Mutating a minibinder against a DUF3347 protein

The starting design is a helical minibinder of 72 residues that sits against a DUF3347 domain-containing protein from Echinicola.

Target sequence: MKKFKVVGSLLVLTMILAASCNSKKQEETHQHGMEASEQTPATTESGKALAFKEEKSDKVFHHYLTVKNALVEGDAAAASEGAKKLLAVDGFQGQEAAKKIEAASDIAVQRDAFVALSASVEQLVASQVSSGAVYKQYCPMAFEGKGGYWLSDQEAIRNPYYGDKMLTCGRVDKVMGEL

Starting design: NDEDELEIKKFLKEFKLMYPVLMKFIEKNVKKAANGELSEEEIEEALRRIENQSDVMIQKLKDFMLKMARRQ

A model of the two together, with the target as the first chain:
């Protein structure tokens, strides 16, 4: 009973007052990288390049990002192609999700399967990052408010579940590795 | 200050799409609770998700307002 009142109070306070929730990122200030020279890919602030203990892990994450970026752009064909490349990496864990993404022509089906793919790749990243950082990101609006996670090599939010509709919906939930 | 107004319009367009998602999620769970379709644990989880949605909306508003204020 009091639990419902607490939620109601929190919603009102959150919407009316700028109740802080740990705003540790807001660094859309790094949007400036649009004009950056081509030589500055993803190692801006830290100076440490993203690296993995095994070349296989690097290939998996790179192809994972191809899928993520295709979903950001709303490009189902590119997402399918990225998943095909993931499936070519021997021993990669996440094949069930990647097969669904590769086989589908409907981006909604691909985005649904991408949740499970992101969870599988997160396990790899957590054990295999040896330099730099990977950002675990989260949009609480995804999937009719159930929420959805994904991974990025960049801190900036580019939402793969909404694409252009809510491109910046999300936050960094966790950083894996060191900047 | 046409550049600022365009940026404000883009922000508000995206921000306004978040409210229907939150309200539909609340409505769905309120109806399920009223029908006895949610356990106490499921109610707590729904409330936690509602809090997360609200927090993201407020954080995005805060970040945008600070960004605009710092440009002055």
């Amino acid at each position: 009973m009091k639990k419902f009142k607490v939620v109601g109070s929190l919603l009102v306070l959150t919407m009316i007052l700028a109740a802080s929730c740990n705003s540790k990122k807001q660094e859309e200030t790094h949007q400036h990288g649009m004009e950056a020279s081509e030589q500055t890919p993803a190692t801006t602030e830290s100076g440490k390049a993203l690296a993995f203990k095994e070349e296989k892990s690097d290939k998996v994450f790179h192809h994972y990002l191809t899928v993520k970026n295709a979903l950001v752009e709303g490009d189902a064909a590119a997402a399918s192609e990225g998943a095909k490349k993931l499936l070519a990496v021997d021993g990669f864990q996440g094949q069930e999700a990647a097969k669904k993404i590769e086989a589908a022509s409907d981006i909604a089906v691909q985005r649904d399967a991408f949740v499970a793919l992101s969870a599988s790749v997160e396990q790899l990243v957590a054990s295999q990052v040896s330099s730099g950082a990977v950002y675990k990101q989260y949009c609480p609006m995804a999937f009719e408010g159930k929420g959805g996670y994904w991974l990025s090599d960049q801190e900036a939010i580019r939402n793969p579940y909404y694409g252009d509709k809510m491109l910046t919906c999300g936050r960094v939930d966790k950083v894996m590795g060191e900047l | 200050n046409d550049e600022d107004e365009l940026e404000i319009k883009k922000f508000l367009k995206e921000f306004k799409l978040m409210y229907p998602v939150l309200m539909k999620f609340i409505e769905k769970n309120v109806k399920k609770a009223a029908n006895g379709e949610l356990s106490e644990e499921e109610i707590e989880e729904a409330l936690r998700r509602i809090e997360n949605q609200s927090d993201v909306m407020i954080q995005k508003l805060k970040d945008f307002m600070l960004k605009m204020a710092r440009r002055q």

All structures here, and every verdict on whether a mutation strengthens, weakens or preserves binding, are computed rather than measured.

The binder's second and third helices rest on two loop segments of the target. Along one, binder Val21, Phe25, Arg49, Gln53, Val56 and Met57 cover target Pro140, Met141, Gly145 and Lys146. Along the other, binder Glu14, Leu17, Met18 and Lys60 meet the target's stretch from Lys165 to Cys169. Each variant is made from the best design so far, called the parent, and compared with it. Mutations are always in the binder.

The first variant, Y19F, removes the hydroxyl from a second-helix tyrosine that has no lasting contact with the target. The change is predicted to be harmless but no improvement, so the parent stays. The binder shifts, Phe19 meets target Ala19, and binder Glu14 gains a hydrogen bond to the backbone of target Cys169. Added contacts do not necessarily improve a design.

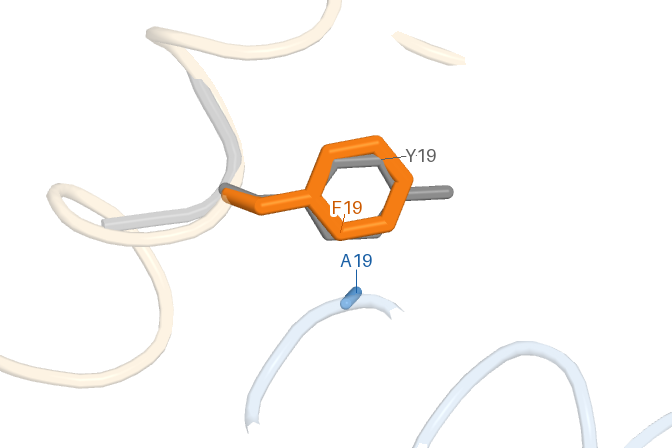
Y19F beside target Ala19, with the old side chain in gray, the new one in orange and the target in blue. Each close-up shows one of several predicted models, with close polar atoms joined by dashes; a bond that most other predictions lack is treated as absent in the text.

S54I puts a branched hydrophobic residue in place of a third-helix serine that also lacks a stable target partner. This variant ranks worse. The isoleucine finds no partner either, and the binder sits differently; the contacts do not explain the loss.

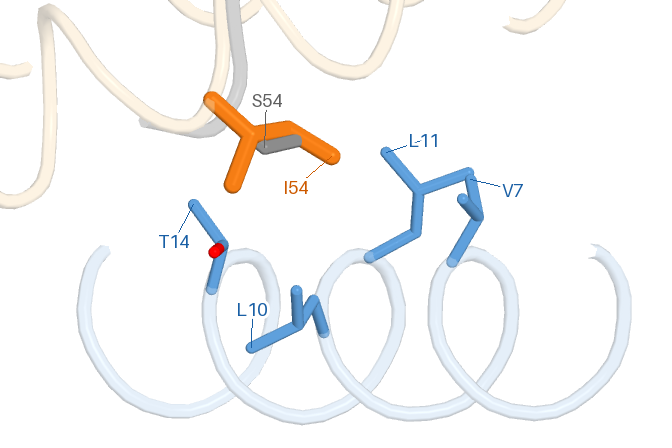
S54I with target Val7, Leu10, Leu11 and Thr14.

L17K, F25R and K28E together alter the second helix. In the parent, Leu17 lies against target Lys165 and Met166, Phe25 covers target Gly145, and Lys28 is near the like charge of target Lys146. The combination is expected to reduce affinity greatly, and the binder can no longer be placed reliably. Charging two hydrophobic contact positions probably costs more than relieving the repulsion could repay, though the effects cannot be separated.

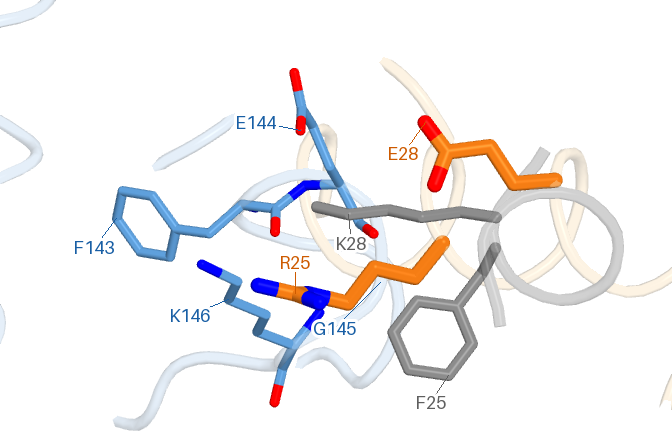
F25R and K28E overlaid on the parent's pose, near target Phe143 to Lys146.

The pair F25L and V30I trades the ring over target Gly145 for leucine and enlarges a valine with no regular target contact. It ranks far worse, with no dependable bound arrangement. A flat ring may cover the exposed backbone of glycine better than leucine does, but V30I could also contribute.

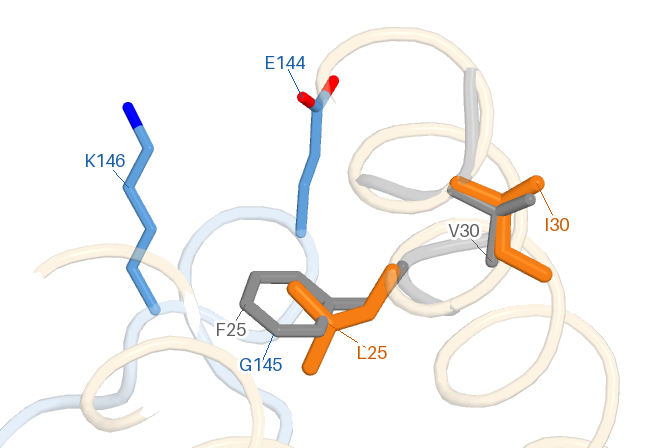
F25L and V30I overlaid on the parent's pose, with target Glu144, Gly145 and Lys146.

In the third helix, E51D shortens a glutamate that does not engage the target, while V56Y enlarges a valine resting on target Pro140. Together they are expected to enhance affinity, and this variant becomes the parent. Tyr56 keeps the proline contact, reaches target Cys169 and Gly170, and hydrogen bonds to the backbone of target Thr168 and Gly170. Asp51 only grazes target Lys2. The binder shifts, gaining some contacts elsewhere and losing others. Tyrosine seems the likelier contributor, since its ring and hydroxyl suit a loop with exposed backbone, but neither mutation is tested alone.

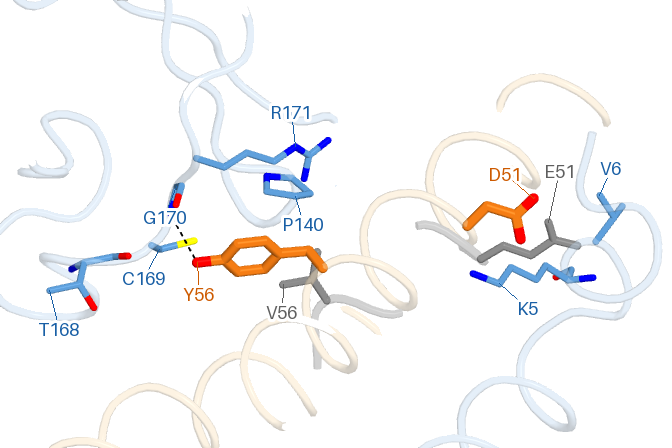
V56Y and E51D, with target residues including Pro140, Thr168, Cys169 and Gly170.

The next variant combines K9E, L47I and Q53M. Lys9, in a loop, and Leu47, in the third helix, make no consistent target contact. Gln53 lies against target Pro140, Met141 and Gly145 and hydrogen bonds to that glycine's backbone. The set is predicted to be very harmful, and no trustworthy pose emerges. One plausible cause is that methionine cannot replace the hydrogen bond of the glutamine amide.

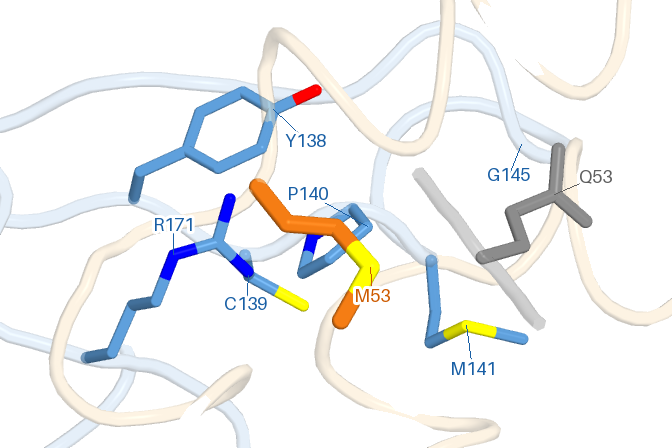
Q53M overlaid on the parent's pose, near target Pro140, Met141 and Gly145.

E14Q, F25Y and R49Q change three interface residues. Glu14 touches target Met166 and Thr168, hydrogen bonding to the threonine and to the target backbone at Leu167 and Thr168. Phe25 covers target Gly145 and Lys146, and Arg49 lies along that lysine and bonds to its backbone. The variant ranks far worse. In a different pose, Gln14 loses contact, Tyr25 moves to target Pro140 and Met141, and Gln49 meets target Pro140 and Gly170. These modest chemical changes apparently disturb the interactions that position the binder across both loops.

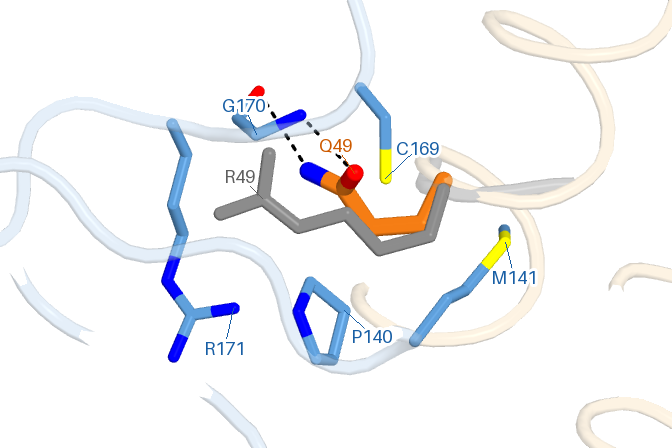
R49Q with target Pro140, Met141 and Cys169 to Arg171.

E14D shortens the same glutamate, and Y19D accompanies it, replacing a tyrosine that in this parent touches target Ile16. A large reduction in affinity is expected, and the binder's placement becomes uncertain. Aspartate may be too short to reach the target backbone from position 14, or unwelcome beside a hydrophobic residue at position 19.

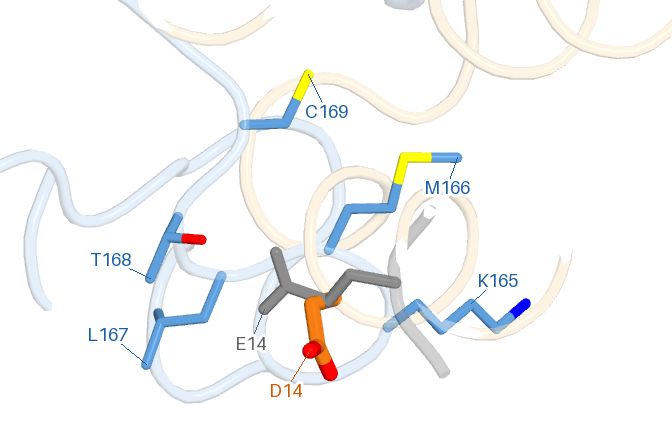
E14D overlaid on the parent's pose, beside target Lys165 to Cys169.

V21P and R49L replace the valine touching target Met141 and Glu144 and the arginine bonded to the backbone of target Lys146. This pair ranks far worse and yields no reliable complex. Proline tends to break a helix, and a leucine side chain cannot donate a hydrogen bond, so either could be responsible.

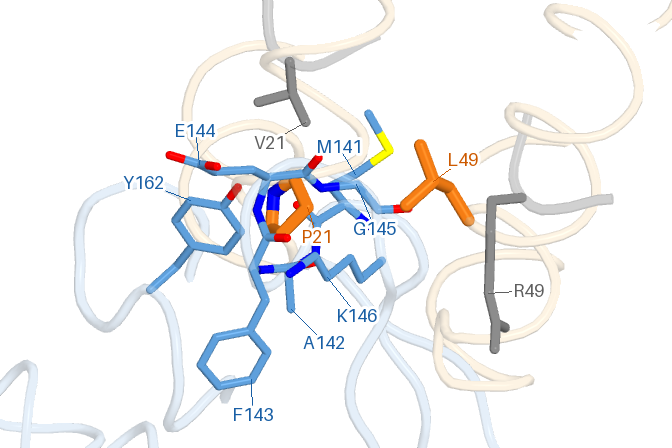
V21P and R49L overlaid on the parent's pose, with target Met141 to Lys146 and Tyr162.

Q53M is now made alone, removing the amide that bonds to target Gly145. It is predicted to be strongly harmful, again without a credible pose. In this parent, then, the single mutation suffices for the loss, plausibly because the pose depends on that bond.

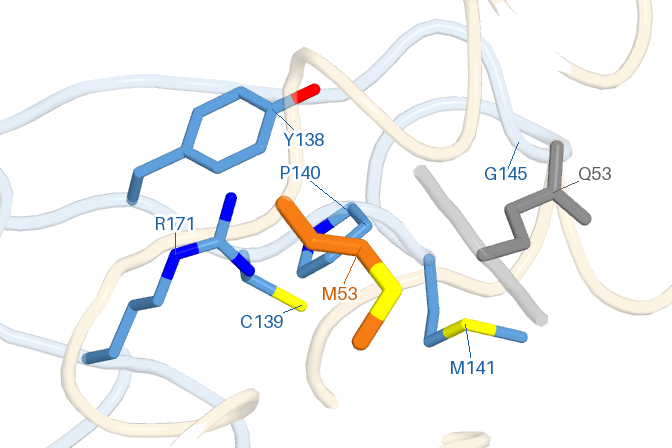
Q53M alone, overlaid on the parent's pose near target Tyr138 to Met141 and Gly145.

Q53R puts arginine at the same site, together with E3Q at a first-helix position with no target partner. The result ranks far worse. Arg53 bonds to the backbone of target Glu144 and Gly145 but does not touch target Pro140. As the binder shifts, its Phe25 loses packing against target Gly145 and its Tyr56 against target Gly170. Keeping a hydrogen bond seems insufficient if the longer, charged side chain unsettles its neighbors.

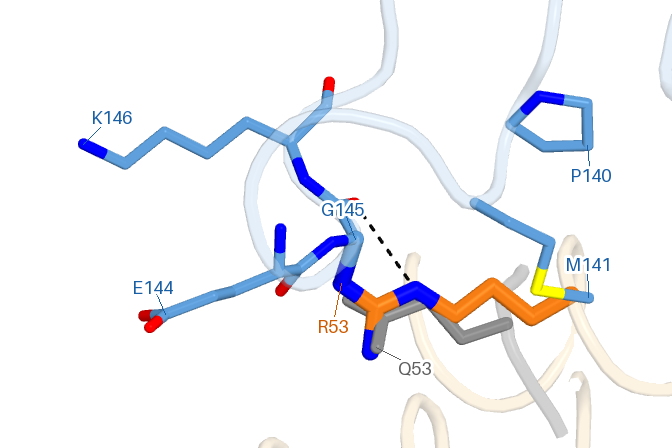
Q53R with target Pro140, Met141 and Glu144 to Lys146.

L17A trims the leucine lying against target Lys165 and Met166. The mutation is predicted to be helpful and is carried forward. Alanine touches both residues still, and the binder shifts. Its Arg49 gains hydrogen bonds to the backbone of target Phe143 and Glu144, its Phe25 moves from target Gly145 to Glu144, and its Lys28 is no longer close to target Lys146. The smaller side chain probably lets the helices settle more favorably against the other loop.

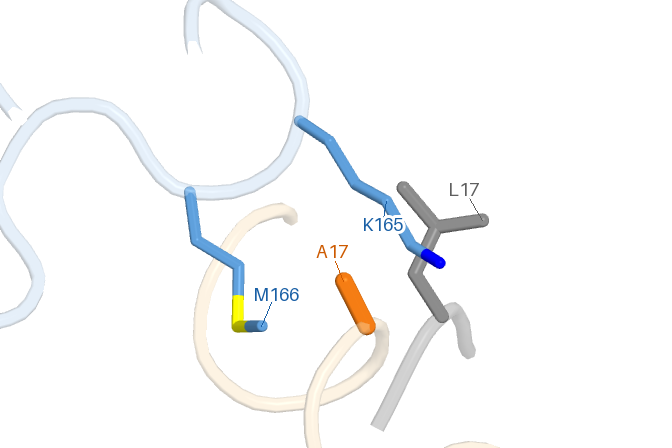
L17A beside target Lys165 and Met166.

On this parent, F15Y is combined with L47I and Q53M. Neither Phe15, in the second helix, nor Leu47 has a persistent target contact. Gln53 touches target Met141 and Gly145, now without the hydrogen bond. The variant ranks better and becomes the parent. With another shift, Met53 lies against target Met141, Glu144 and Gly145, Ile47 meets target Phe4, and Tyr15 just brushes target Thr14. With no amide bond left to lose, a flexible nonpolar side chain may now suit position 53, although the other mutations may account for the gain. A mutation's effect in one parent need not carry over to another setting.

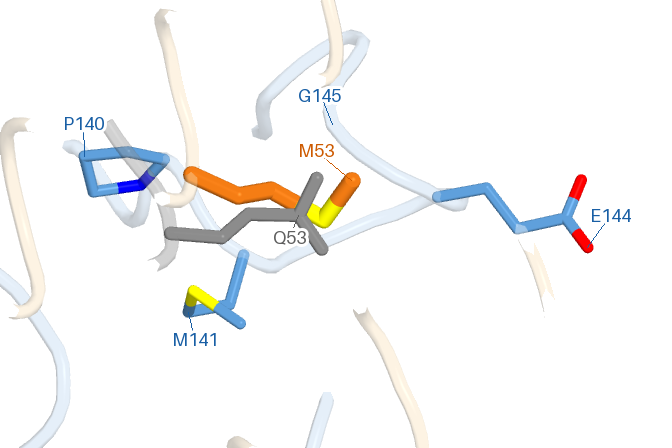
Q53M with target Pro140, Met141, Glu144 and Gly145.

A17Y enlarges the alanine next to target Lys165 and Met166, and M57K replaces a methionine resting on target Met141. These are expected to reduce affinity sharply, and no convincing pose is found. Tyrosine may crowd a site where alanine suffices, while lysine brings charge to a hydrophobic contact.

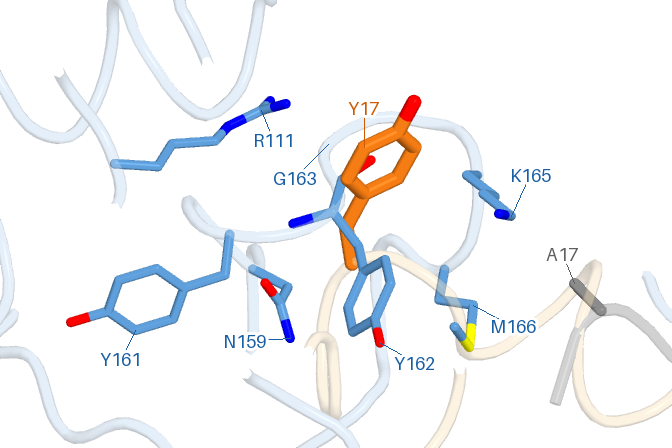
A17Y overlaid on the parent's pose, with target residues including Tyr162, Lys165 and Met166.

L12Y and Y19R both lie in the second helix. Leu12 has no stable target contact, whereas Tyr19 now touches target Thr14 and Ala18 and bonds to the threonine's backbone. The pair ranks about level with the parent, which is retained. The binder adopts a different pose in which neither new residue holds a contact, suggesting that the Tyr19 interactions are dispensable.

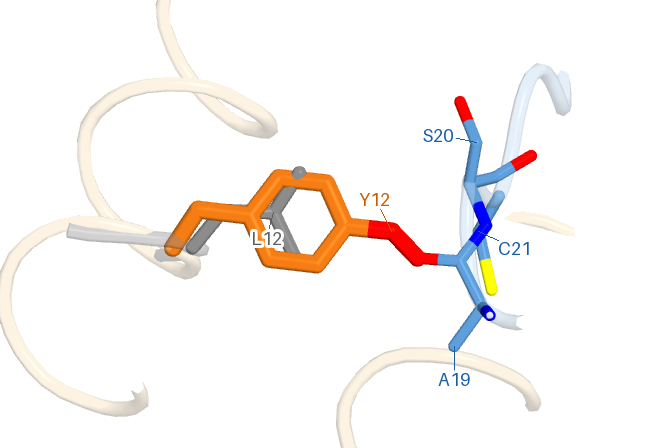
L12Y with target Ala19, Ser20 and Cys21.

Y15N and Y19L remove two aromatic rings, one skimming target Thr14 and the other lying on target Thr14 and Ala18. They are predicted to be harmful. The pose changes, with Leu19 against target Leu17 and Asn15 scarcely reaching it. Since position 19 has tolerated other residues, asparagine, a poor helix former, may be the cause, but the pair does not establish this.

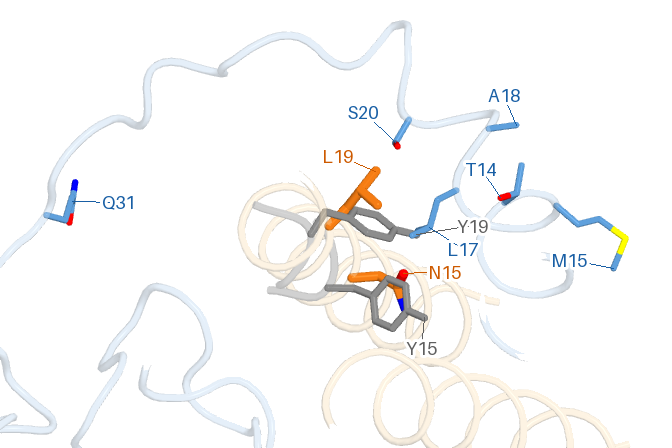
Y19L and Y15N, with target residues including Thr14, Leu17 and Ala18.

The best design overall therefore carries F15Y, L17A, L47I, E51D, Q53M and V56Y. It ranks far better than the starting design, and its interface is predicted with confidence.

Final design: NDEDELEIKKFLKEYKAMYPVLMKFIEKNVKKAANGELSEEEIEEAIRRIDNMSDYMIQKLKDFMLKMARRQ

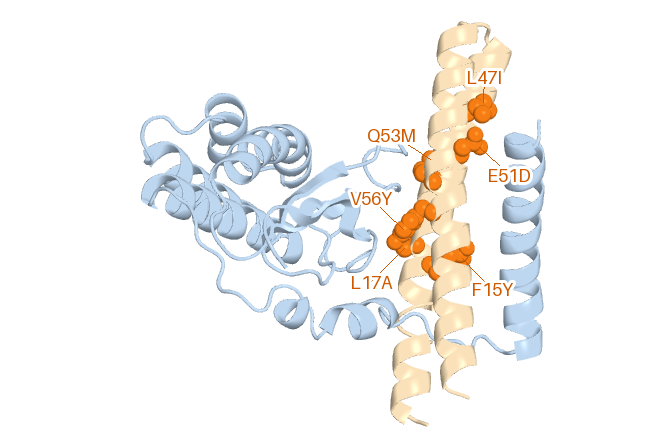
The final complex, with the target in pale blue, the binder in pale orange and the mutated side chains as orange spheres.

Against this target, the predictions favor nonpolar packing around target Pro140, Met141 and Met166, bordered by hydrogen bonds to the loop backbones. Binder Met18, Val21 and Met57 supply packing, with a small residue at 17, phenylalanine at 25 and a tyrosine at 56 that both packs and bonds. Binder Glu14 and Lys60 provide long polar side chains for target Thr168, while binder Arg49 bonds to the other loop and, like binder Lys28, forms a salt bridge with target Glu144. Position 53 appears to favor glutamine where its hydrogen bond forms, and accepts methionine in the final setting.

The predictions disfavor variants that put charge at binder positions 17, 25, 53 or 57, a large ring at 17 or proline within the second helix, and those that replace Glu14, Phe25 or Arg49. Most of these warnings come from combined mutations, so they apply less certainly to each position alone.